Client: The target is glutathione S-transferase from Hyphomicrobiales: MYQAVGAPGSRLTRVLWMLEELGEPYEIVKAKQHSETMRRYNPSGKMPALVDGDFVLTDSAAICTYLSKKHAEKGFGPEPGLRGEAEMEAWMQFAQSELEAPLWNKLRHKFILPETYRADVSAATAHDFANEVKALEAKLGGRTYALGDRFSAADVILGHCGQWARGGKFAVESDEVNAYFERVLGRPALARAREREKETAAA

The starting nanobody is: QVQLVESGGGLVQPGGRLRLSCAASGFTFDDALMQWYRQSPGTERELVAAIFLFGLFTDYGDSVKGRFTISRDNAKTTVYLEMNSLKPEDTATYYCSAGYGTRDYWGRGTQVTVSS

Predicted complex (target, then binder):
Amino acid sequence: MYQAVGAPGSRLTRVLWMLEELGEPYEIVKAKQHSETMRRYNPSGKMPALVDGDFVLTDSAAICTYLSKKHAEKGFGPEPGLRGEAEMEAWMQFAQSELEAPLWNKLRHKFILPETYRADVSAATAHDFANEVKALEAKLGGRTYALGDRFSAADVILGHCGQWARGGKFAVESDEVNAYFERVLGRPALARAREREKETAAA
Amino acid sequence: QVQLVESGGGLVQPGGRLRLSCAASGFTFDDALMQWYRQSPGTERELVAAIFLFGLFTDYGDSVKGRFTISRDNAKTTVYLEMNSLKPEDTATYYCSAGYGTRDYWGRGTQVTVSS
């Protein structure tokens, strides 16, 4: 039984989505960022965390990679071998460090930073995100999913960025990238994960 | 087709309280930035409160901090504004707003009047 630690609506969604794709049982441990509870799992206080027996893992991309490889027979992990693992890692790094960055930075300046450190970053983050959408279009190259014909953990991270972009009022100026986001965000496993989050938030 | 319908406005005495509701439909509610704005005649609209990501993040205008609370019920696709310790200067038309994609959507507003 896995424990998924964090708050509904955060990057916890990525972990729940991966677990629902795998069909693995889990429970949610509700914890707010920088809370005493969250720091028991991650000294930085950041979420999400995964508990797998006596193993505690942090960083949503690392967690999704771990789960996809632990359940490799389910077909959501990298192609076997050095090059297949490197290709999925490159996608995970792009999604989290390049595509997500402008999305997260806008959130930081609007909601998270102390007021004295906030700036109006709307124009800069919109510019940066538009460039990353062009990069995503080029990297996808007309393929159905990041690794080709097969949905993987990489699409969980990319898709979640797409969800945040829509809610954060970021334009996606590419028919291919819009179609890609519609495809991955339409998966039944994400709907199940979101339902679990709604139940948890109401509790 | 996006719809935002505000309710709960009315006349109340200073120090009183009201609860505004905004029923939303026609978009992915859970991920949308939801906001309350207000406007008095002869003034610009001002942000009252904002709520994002299931309620994980909230923000308030300086003049209402500590008195107003924004919340959401994702199952009912509804946003609330609990208004306490109301003052005459809170008299305004209150608007529900949704941001999704590159568009902003607005309700028709509900009137709140605070006077003796």

Consultant: Every structure and every change in binding described here comes from computation, not from measurement.

Client: Numbering each chain sequentially, what happens with the nanobody replacements Asp31Tyr in CDR1 and Gly101Ala and Asp104Asn in CDR3?

Consultant: Together they are predicted to destabilize the complex. Binder Asp31 and Asp104 give up salt bridges to the target's Arg194 and Lys169. Tyr31 hydrogen-bonds to target Glu197 and Asn104 to Lys169, while Ala101 keeps the backbone hydrogen bond to target Arg166. Neutral bonds may be poor substitutes for charge pairs, though no single replacement can be blamed. The starting design remains the template, the best design so far, on which each step builds.

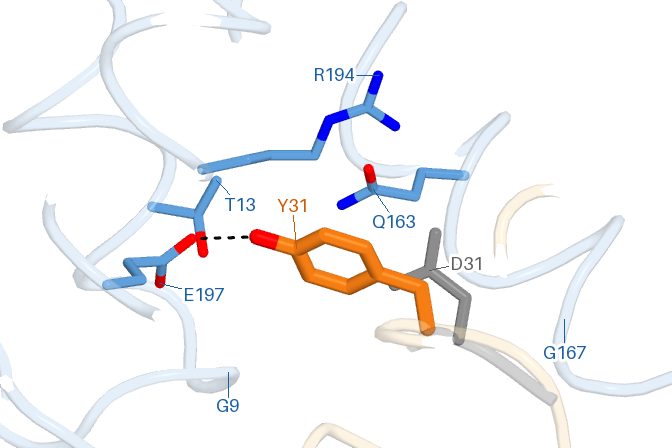
Asp31Tyr is shown near target Gln163, Arg194 and Glu197, with the old side chain gray, the new one orange and the target's residues blue. Here and below, any dashes link polar atoms that lie close in one sampled model; the text goes by what most predictions agree on, which may be fewer bonds.

Client: What about Asp30Glu and Leu33Thr in CDR1, with Thr58Ser in CDR2?

Consultant: That design is predicted to bind far worse. Glu30 preserves the salt bridge to target Lys198, and position 58 only grazes target Phe111 either way. Thr33 trades leucine's packing against target Lys110 for a hydrogen bond to the backbone of Gly167, a residue that binder Phe52 stops touching. Lost nonpolar packing is a plausible cause, but the replacements are not separated.

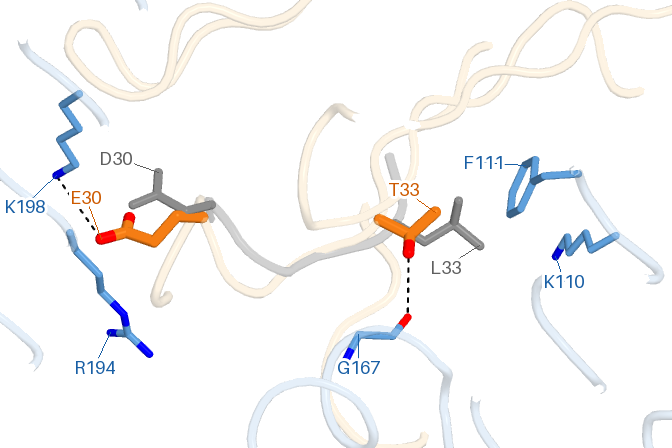
Asp30Glu and Leu33Thr are shown with target Lys110, Phe111, Gly167 and Lys198.

Client: And Phe57Met alone, in CDR2?

Consultant: Predicted binding is about the same, so the template stays. The flexible methionine keeps the ring's contacts with target Phe111 and Ile112 and also reaches Trp104 and Leu107, while binder Leu56 leaves target Met47. Touching more of this hydrophobic patch is evidently not enough in itself.

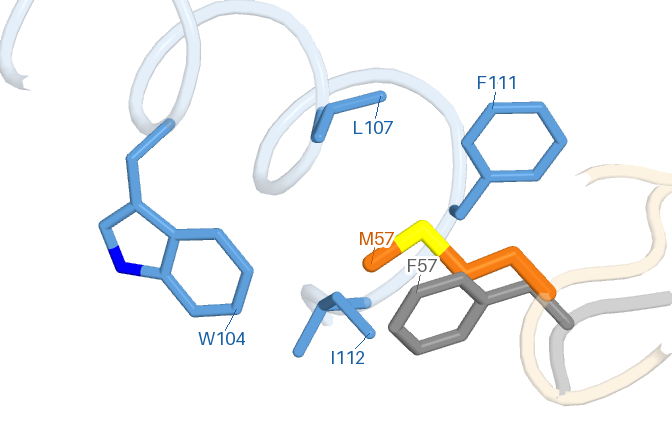
Phe57Met is shown against target Trp104, Leu107, Phe111 and Ile112.

Client: How does Phe54Tyr in CDR2 fare with Gly99Arg and Tyr100Ile in CDR3?

Consultant: The set is predicted to destabilize the complex greatly, and no reliable binding arrangement emerges. In the template, Phe54 lies among target Pro8, Gly9, Arg194, Glu197 and Lys198, and Tyr100 rests on Arg166. Gly99 sits near target Lys169, where arginine would add bulk and like charge. Any of these changes could be responsible.

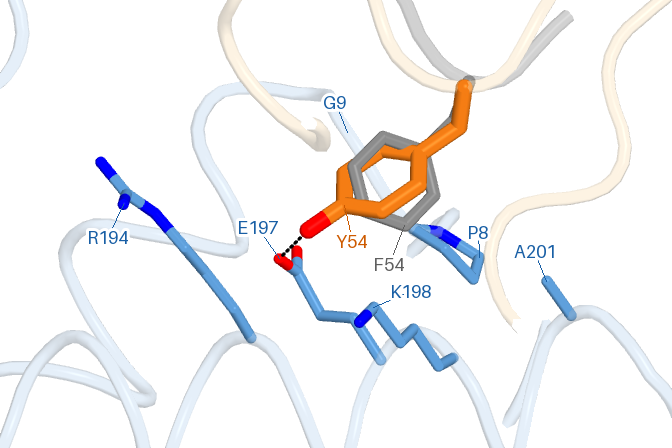
Phe54Tyr is shown with target Pro8, Gly9, Arg194, Glu197 and Lys198.

Client: What comes of Asp31Asn, Phe52Leu and Tyr100Phe, one in each CDR?

Consultant: Much worse binding is predicted, and the model cannot place the nanobody with confidence. Asn31 lacks the charge that pairs with target Arg194, Leu52 lacks the ring that covers target Leu107, Phe111 and Gly167, and Phe100 lacks a hydroxyl. Replacements that look conservative can add up to a large predicted loss.

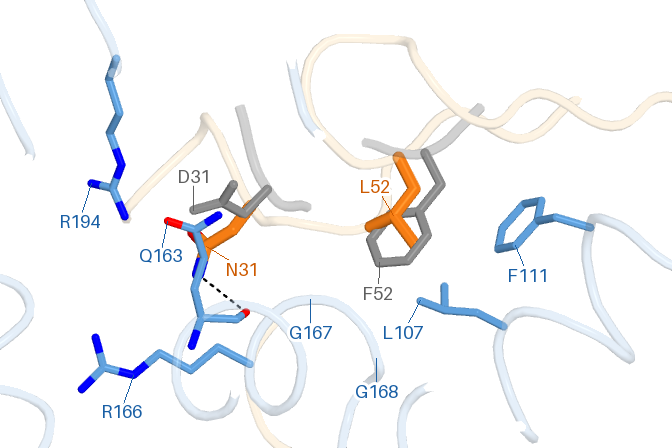
Phe52Leu and Asp31Asn are shown with target Leu107, Phe111, Gln163, Gly167 and Arg194.

Client: What does Asp30Phe do by itself?

Consultant: It is predicted to bind worse. The ring packs against target Lys198, where the aspartate makes a salt bridge. With nothing else replaced, this suggests that the lysine is better met by a negative charge than by a hydrophobic surface.

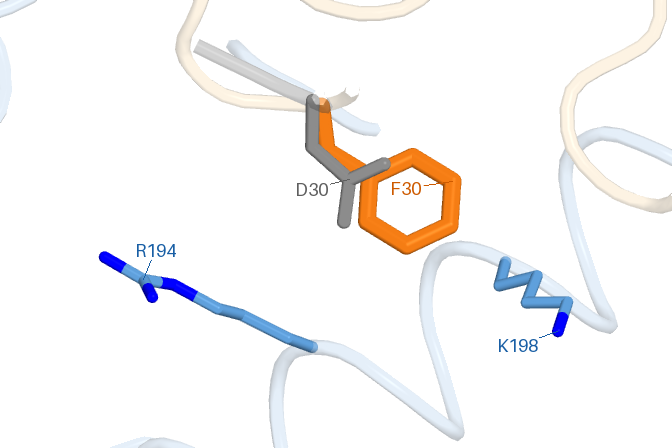
Asp30Phe is shown beside target Arg194 and Lys198.

Client: And Gly99Pro?

Consultant: This replacement is predicted to destabilize the complex. Glycine only brushes target Gly167 and Lys169. Proline packs against Lys169, but binder Thr102 loses its contact with target Ala171. Proline's restricted backbone may reshape CDR3 at a cost that outweighs the new contact.

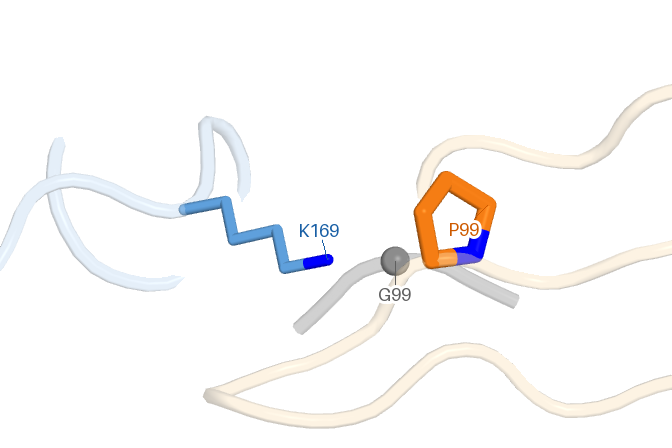
Gly99Pro is shown next to target Lys169.

Client: What about Ala32Lys in CDR1, together with Phe54Glu and Gly99Gln?

Consultant: The prediction is for far worse binding, with no trustworthy model of the complex. Lys32 and Gln99 put long side chains where small residues skim target Gly167. Glu54 replaces a well-packed ring with a charge near target Glu197, although Arg194 and Lys198 are also close. Crowding and lost packing are both possible explanations.

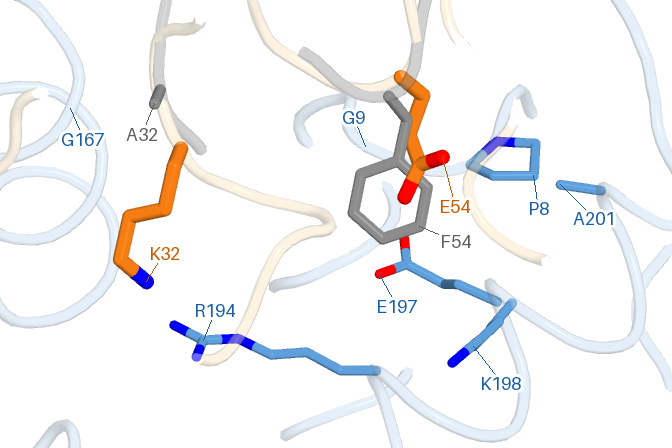
Phe54Glu and Ala32Lys are shown with target Pro8, Gly167, Arg194, Glu197 and Lys198.

Client: How does Phe57Tyr turn out?

Consultant: It is predicted to stabilize the complex, and this design becomes the template. Tyrosine holds on to target Phe111 and Ile112 and adds Leu107, while binder Leu56 leaves target Met47. Methionine also reaches Leu107 without a gain, so the benefit may come from extending the contact while keeping an aromatic ring. No hydrogen bond to the target appears for the hydroxyl.

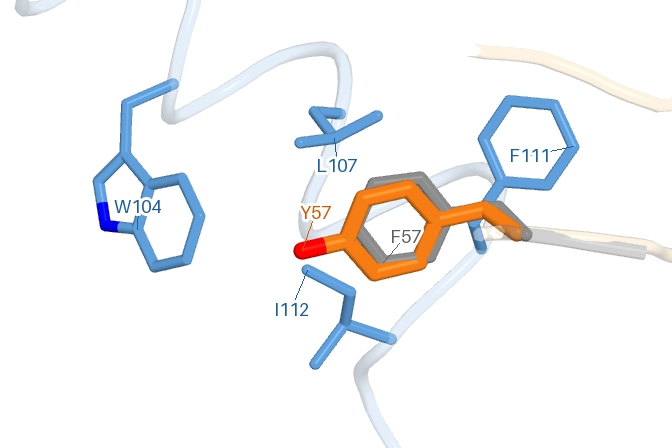
Phe57Tyr is shown against target Trp104, Leu107, Phe111 and Ile112.

Client: On that template, what does Gly99Ser do?

Consultant: It leaves predicted binding essentially unchanged and is not kept. Serine packs against target Lys169, but binder Leu33 loses a backbone hydrogen bond to target Gly167, and binder Phe52 slips off Gly168. The gain and losses may cancel. As with proline, touching Lys169 from here brings no net benefit.

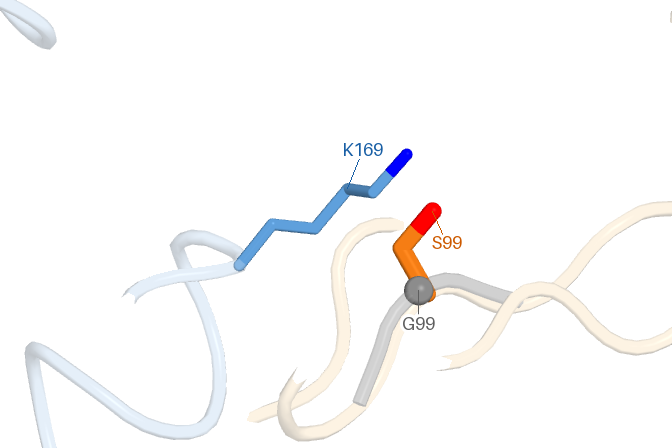
Gly99Ser is shown next to target Lys169.

Client: And Leu33Val with Gly101Asp and Thr102Pro in CDR3?

Consultant: A large destabilization is predicted, with no dependable placement of the nanobody. The template's Leu33 packs against target Lys110 and Phe111, which the shorter valine may struggle to reach. Gly101 bonds backbone to backbone with target Arg166, and Thr102 rests on Ala171, so those replacements could alter how CDR3 lies. Their separate effects are unknown.

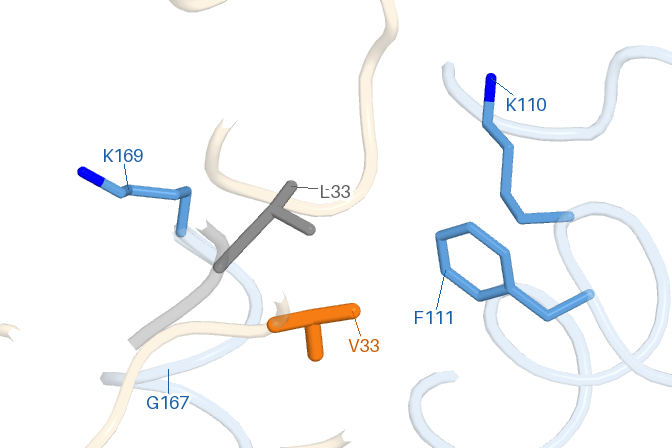
Leu33Val is shown with target Lys110, Phe111, Gly167 and Lys169.

Client: What happens with Leu56Thr in CDR2?

Consultant: The design is predicted to bind worse. Leucine packs against target Ser10, whereas threonine hydrogen-bonds to the backbone of Pro8, and binder Leu53 picks up target Gly9. A polar group must shed water to make such a bond, so it may not repay the loss of leucine's fit against this loop.

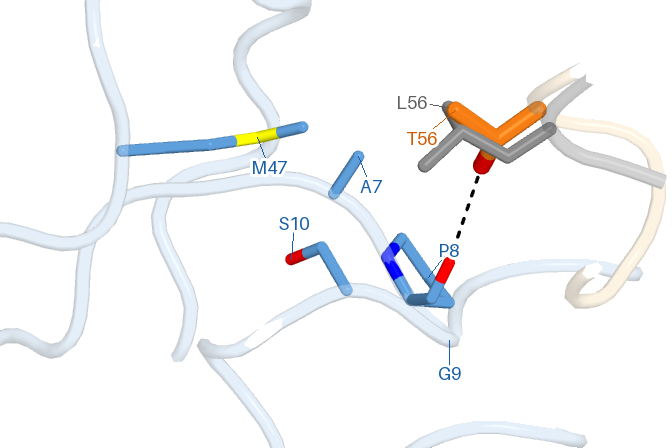
Leu56Thr is shown with target Ala7, Pro8, Gly9, Ser10 and Met47.

Client: What about Leu53Gly, in the same CDR?

Consultant: Better binding is predicted, so Gly53 joins Tyr57 in the template. Leucine's contact with target Leu107 disappears, and glycine makes only glancing contact with Pro8 and Gly9, but binder Leu56 gains target Ala7. CDR2 may settle differently against the target's loop, though the contacts do not fully explain the gain.

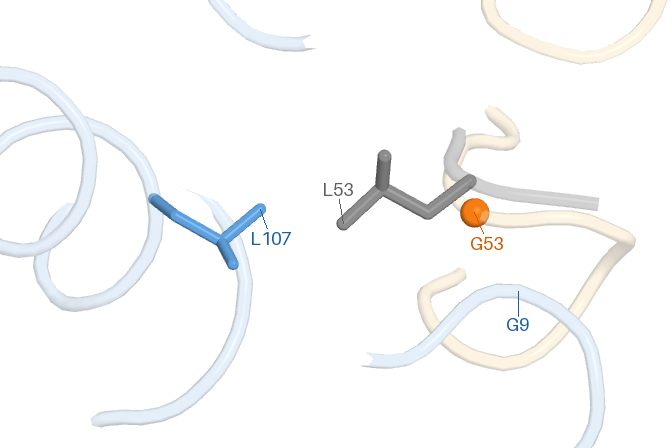
Leu53Gly is shown with target Gly9 and Leu107.

Client: And if that position then takes Gly53Phe?

Consultant: There is little change in predicted binding, and glycine stays. Phenylalanine packs against target Ser10 and Trp164, while binder Leu56 loses Ala7 and Gly9. The site therefore has room for a large residue, whose own packing seems to offset what its neighbor gives up.

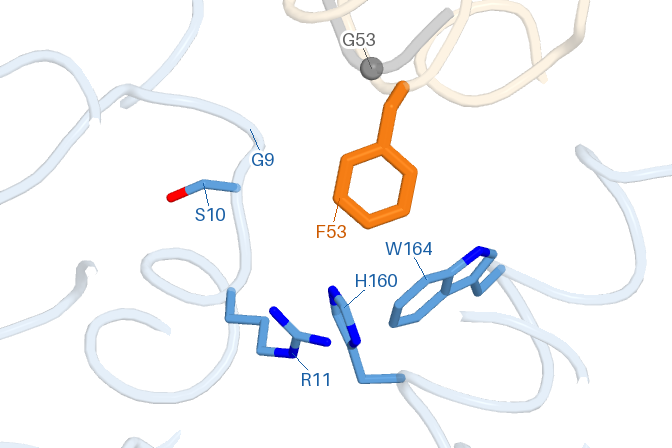
Gly53Phe is shown with target Gly9, Ser10, His160 and Trp164.

Client: What does Gln35Asp do, at the end of CDR1?

Consultant: It is predicted to be roughly neutral, leaving the template as it is. Glutamine hardly reaches target Lys110, and the shorter aspartate makes no lasting target contact, although binder Leu33 gains Lys169. The added charge is probably too far from Lys110 to pair with it.

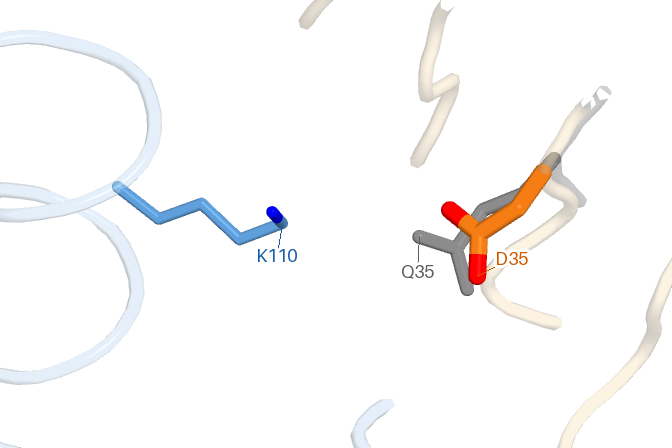
Gln35Asp is shown near target Lys110.

Client: How about Leu56Phe?

Consultant: This one is predicted to destabilize the complex. Leucine lies along target Ala7, Gly9 and Ser10. The ring keeps Ala7 and reaches Met47 but abandons the other two. Taken with the threonine result, this suggests that leucine's size and shape matter as well as its hydrophobicity.

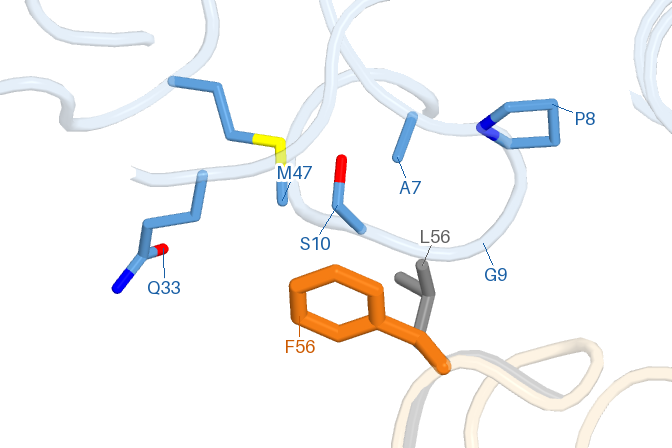
Leu56Phe is shown with target Ala7, Gly9, Ser10 and Met47.

Client: What follows from Phe52Tyr, Gly101Ser and Asp104Leu?

Consultant: That combination is predicted to bind much worse. Tyr52 keeps target Leu107, Phe111 and Gly167 but loses Trp164 and Gly168, and binder Leu56 leaves target Gly9. Ser101 retains the backbone bond to target Arg166, while Leu104 swaps the salt bridge with Lys169 for packing. Both the poorer ring fit and the missing charge could contribute.

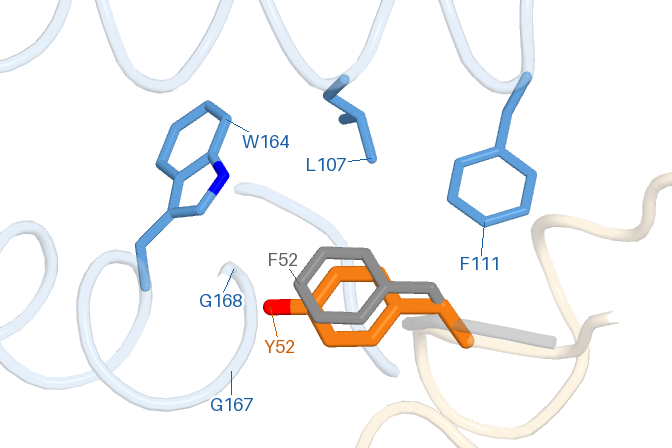
Phe52Tyr is shown with target Leu107, Phe111, Trp164, Gly167 and Gly168.

Client: And Tyr100Glu, Thr102Pro and Arg103Gln, all in CDR3?

Consultant: They are predicted to stabilize the complex, and all are carried forward. The contacts hardly change: Glu100 packs against target Arg166, Pro102 against Ala171, and Gln103 just grazes Lys169. A more negative loop may suit this positive patch, although no new salt bridge appears, and proline may steady the backbone. None can be credited alone, and Thr102Pro also belongs to an earlier set predicted to bind far worse.

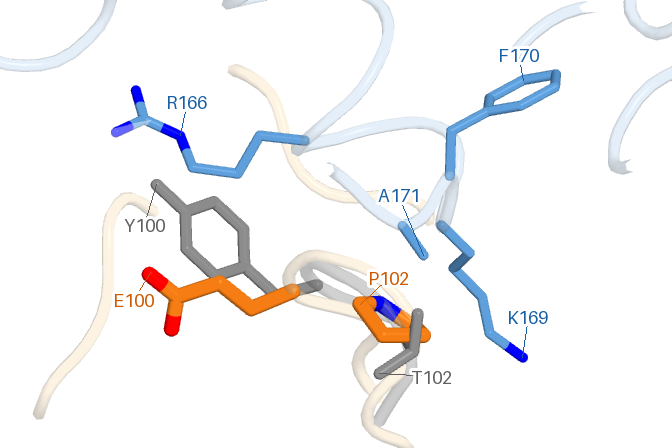
Thr102Pro and Tyr100Glu are shown with target Arg166, Lys169, Phe170 and Ala171.

Client: Which design is best overall?

Consultant: The one carrying Leu53Gly, Phe57Tyr, Tyr100Glu, Thr102Pro and Arg103Gln. It is predicted to bind far better than the start, with a confidently modelled interface: QVQLVESGGGLVQPGGRLRLSCAASGFTFDDALMQWYRQSPGTERELVAAIFGFGLYTDYGDSVKGRFTISRDNAKTTVYLEMNSLKPEDTATYYCSAGEGPQDYWGRGTQVTVSS

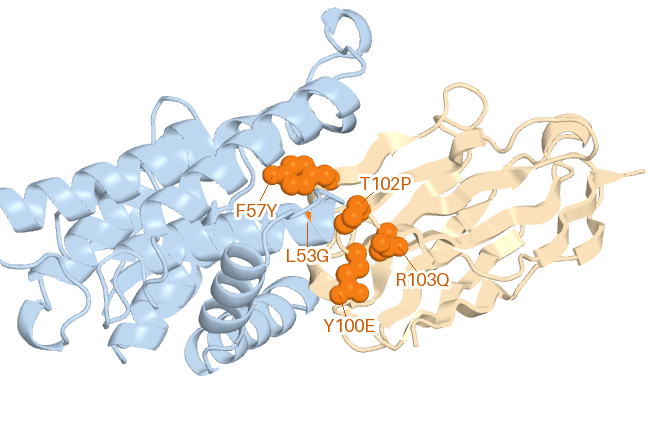
The final complex is shown with the target pale blue, the binder pale orange and the side chains that differ from the start as orange spheres.

Client: So what does this target want from a binder?

Consultant: The predictions favor a hydrophobic core bordered by complementary charges. Binder Phe52 and Tyr57 cover the target helix bearing Leu107 and Phe111, with Leu33 alongside. Phe54 sits between the Pro8 loop and the Arg194 helix, and Leu56 follows that loop. Single replacements support tyrosine at 57 and leucine at 56, and either glycine or phenylalanine serves at 53. The case for keeping Leu33, Phe52 and Phe54 rests on their contacts and on combined replacements.

Around that core, the predictions favor acidic binder residues at 30, 31 and 104, facing target Lys198, Arg194 and Lys169, with the most direct evidence at 30. Binder Asp59 and Lys65 also pair with target Arg118 and Glu115, though neither is varied. CDR3 does best with glycine or serine at 99, Gly101 bonded to the backbone of target Arg166, and Glu100, Pro102 and Gln103 as a set.

They argue against trading salt bridges for neutral contacts, putting proline at 99, or moving to threonine or phenylalanine at 56. An extra contact often brings no predicted gain when a neighboring residue loses its own.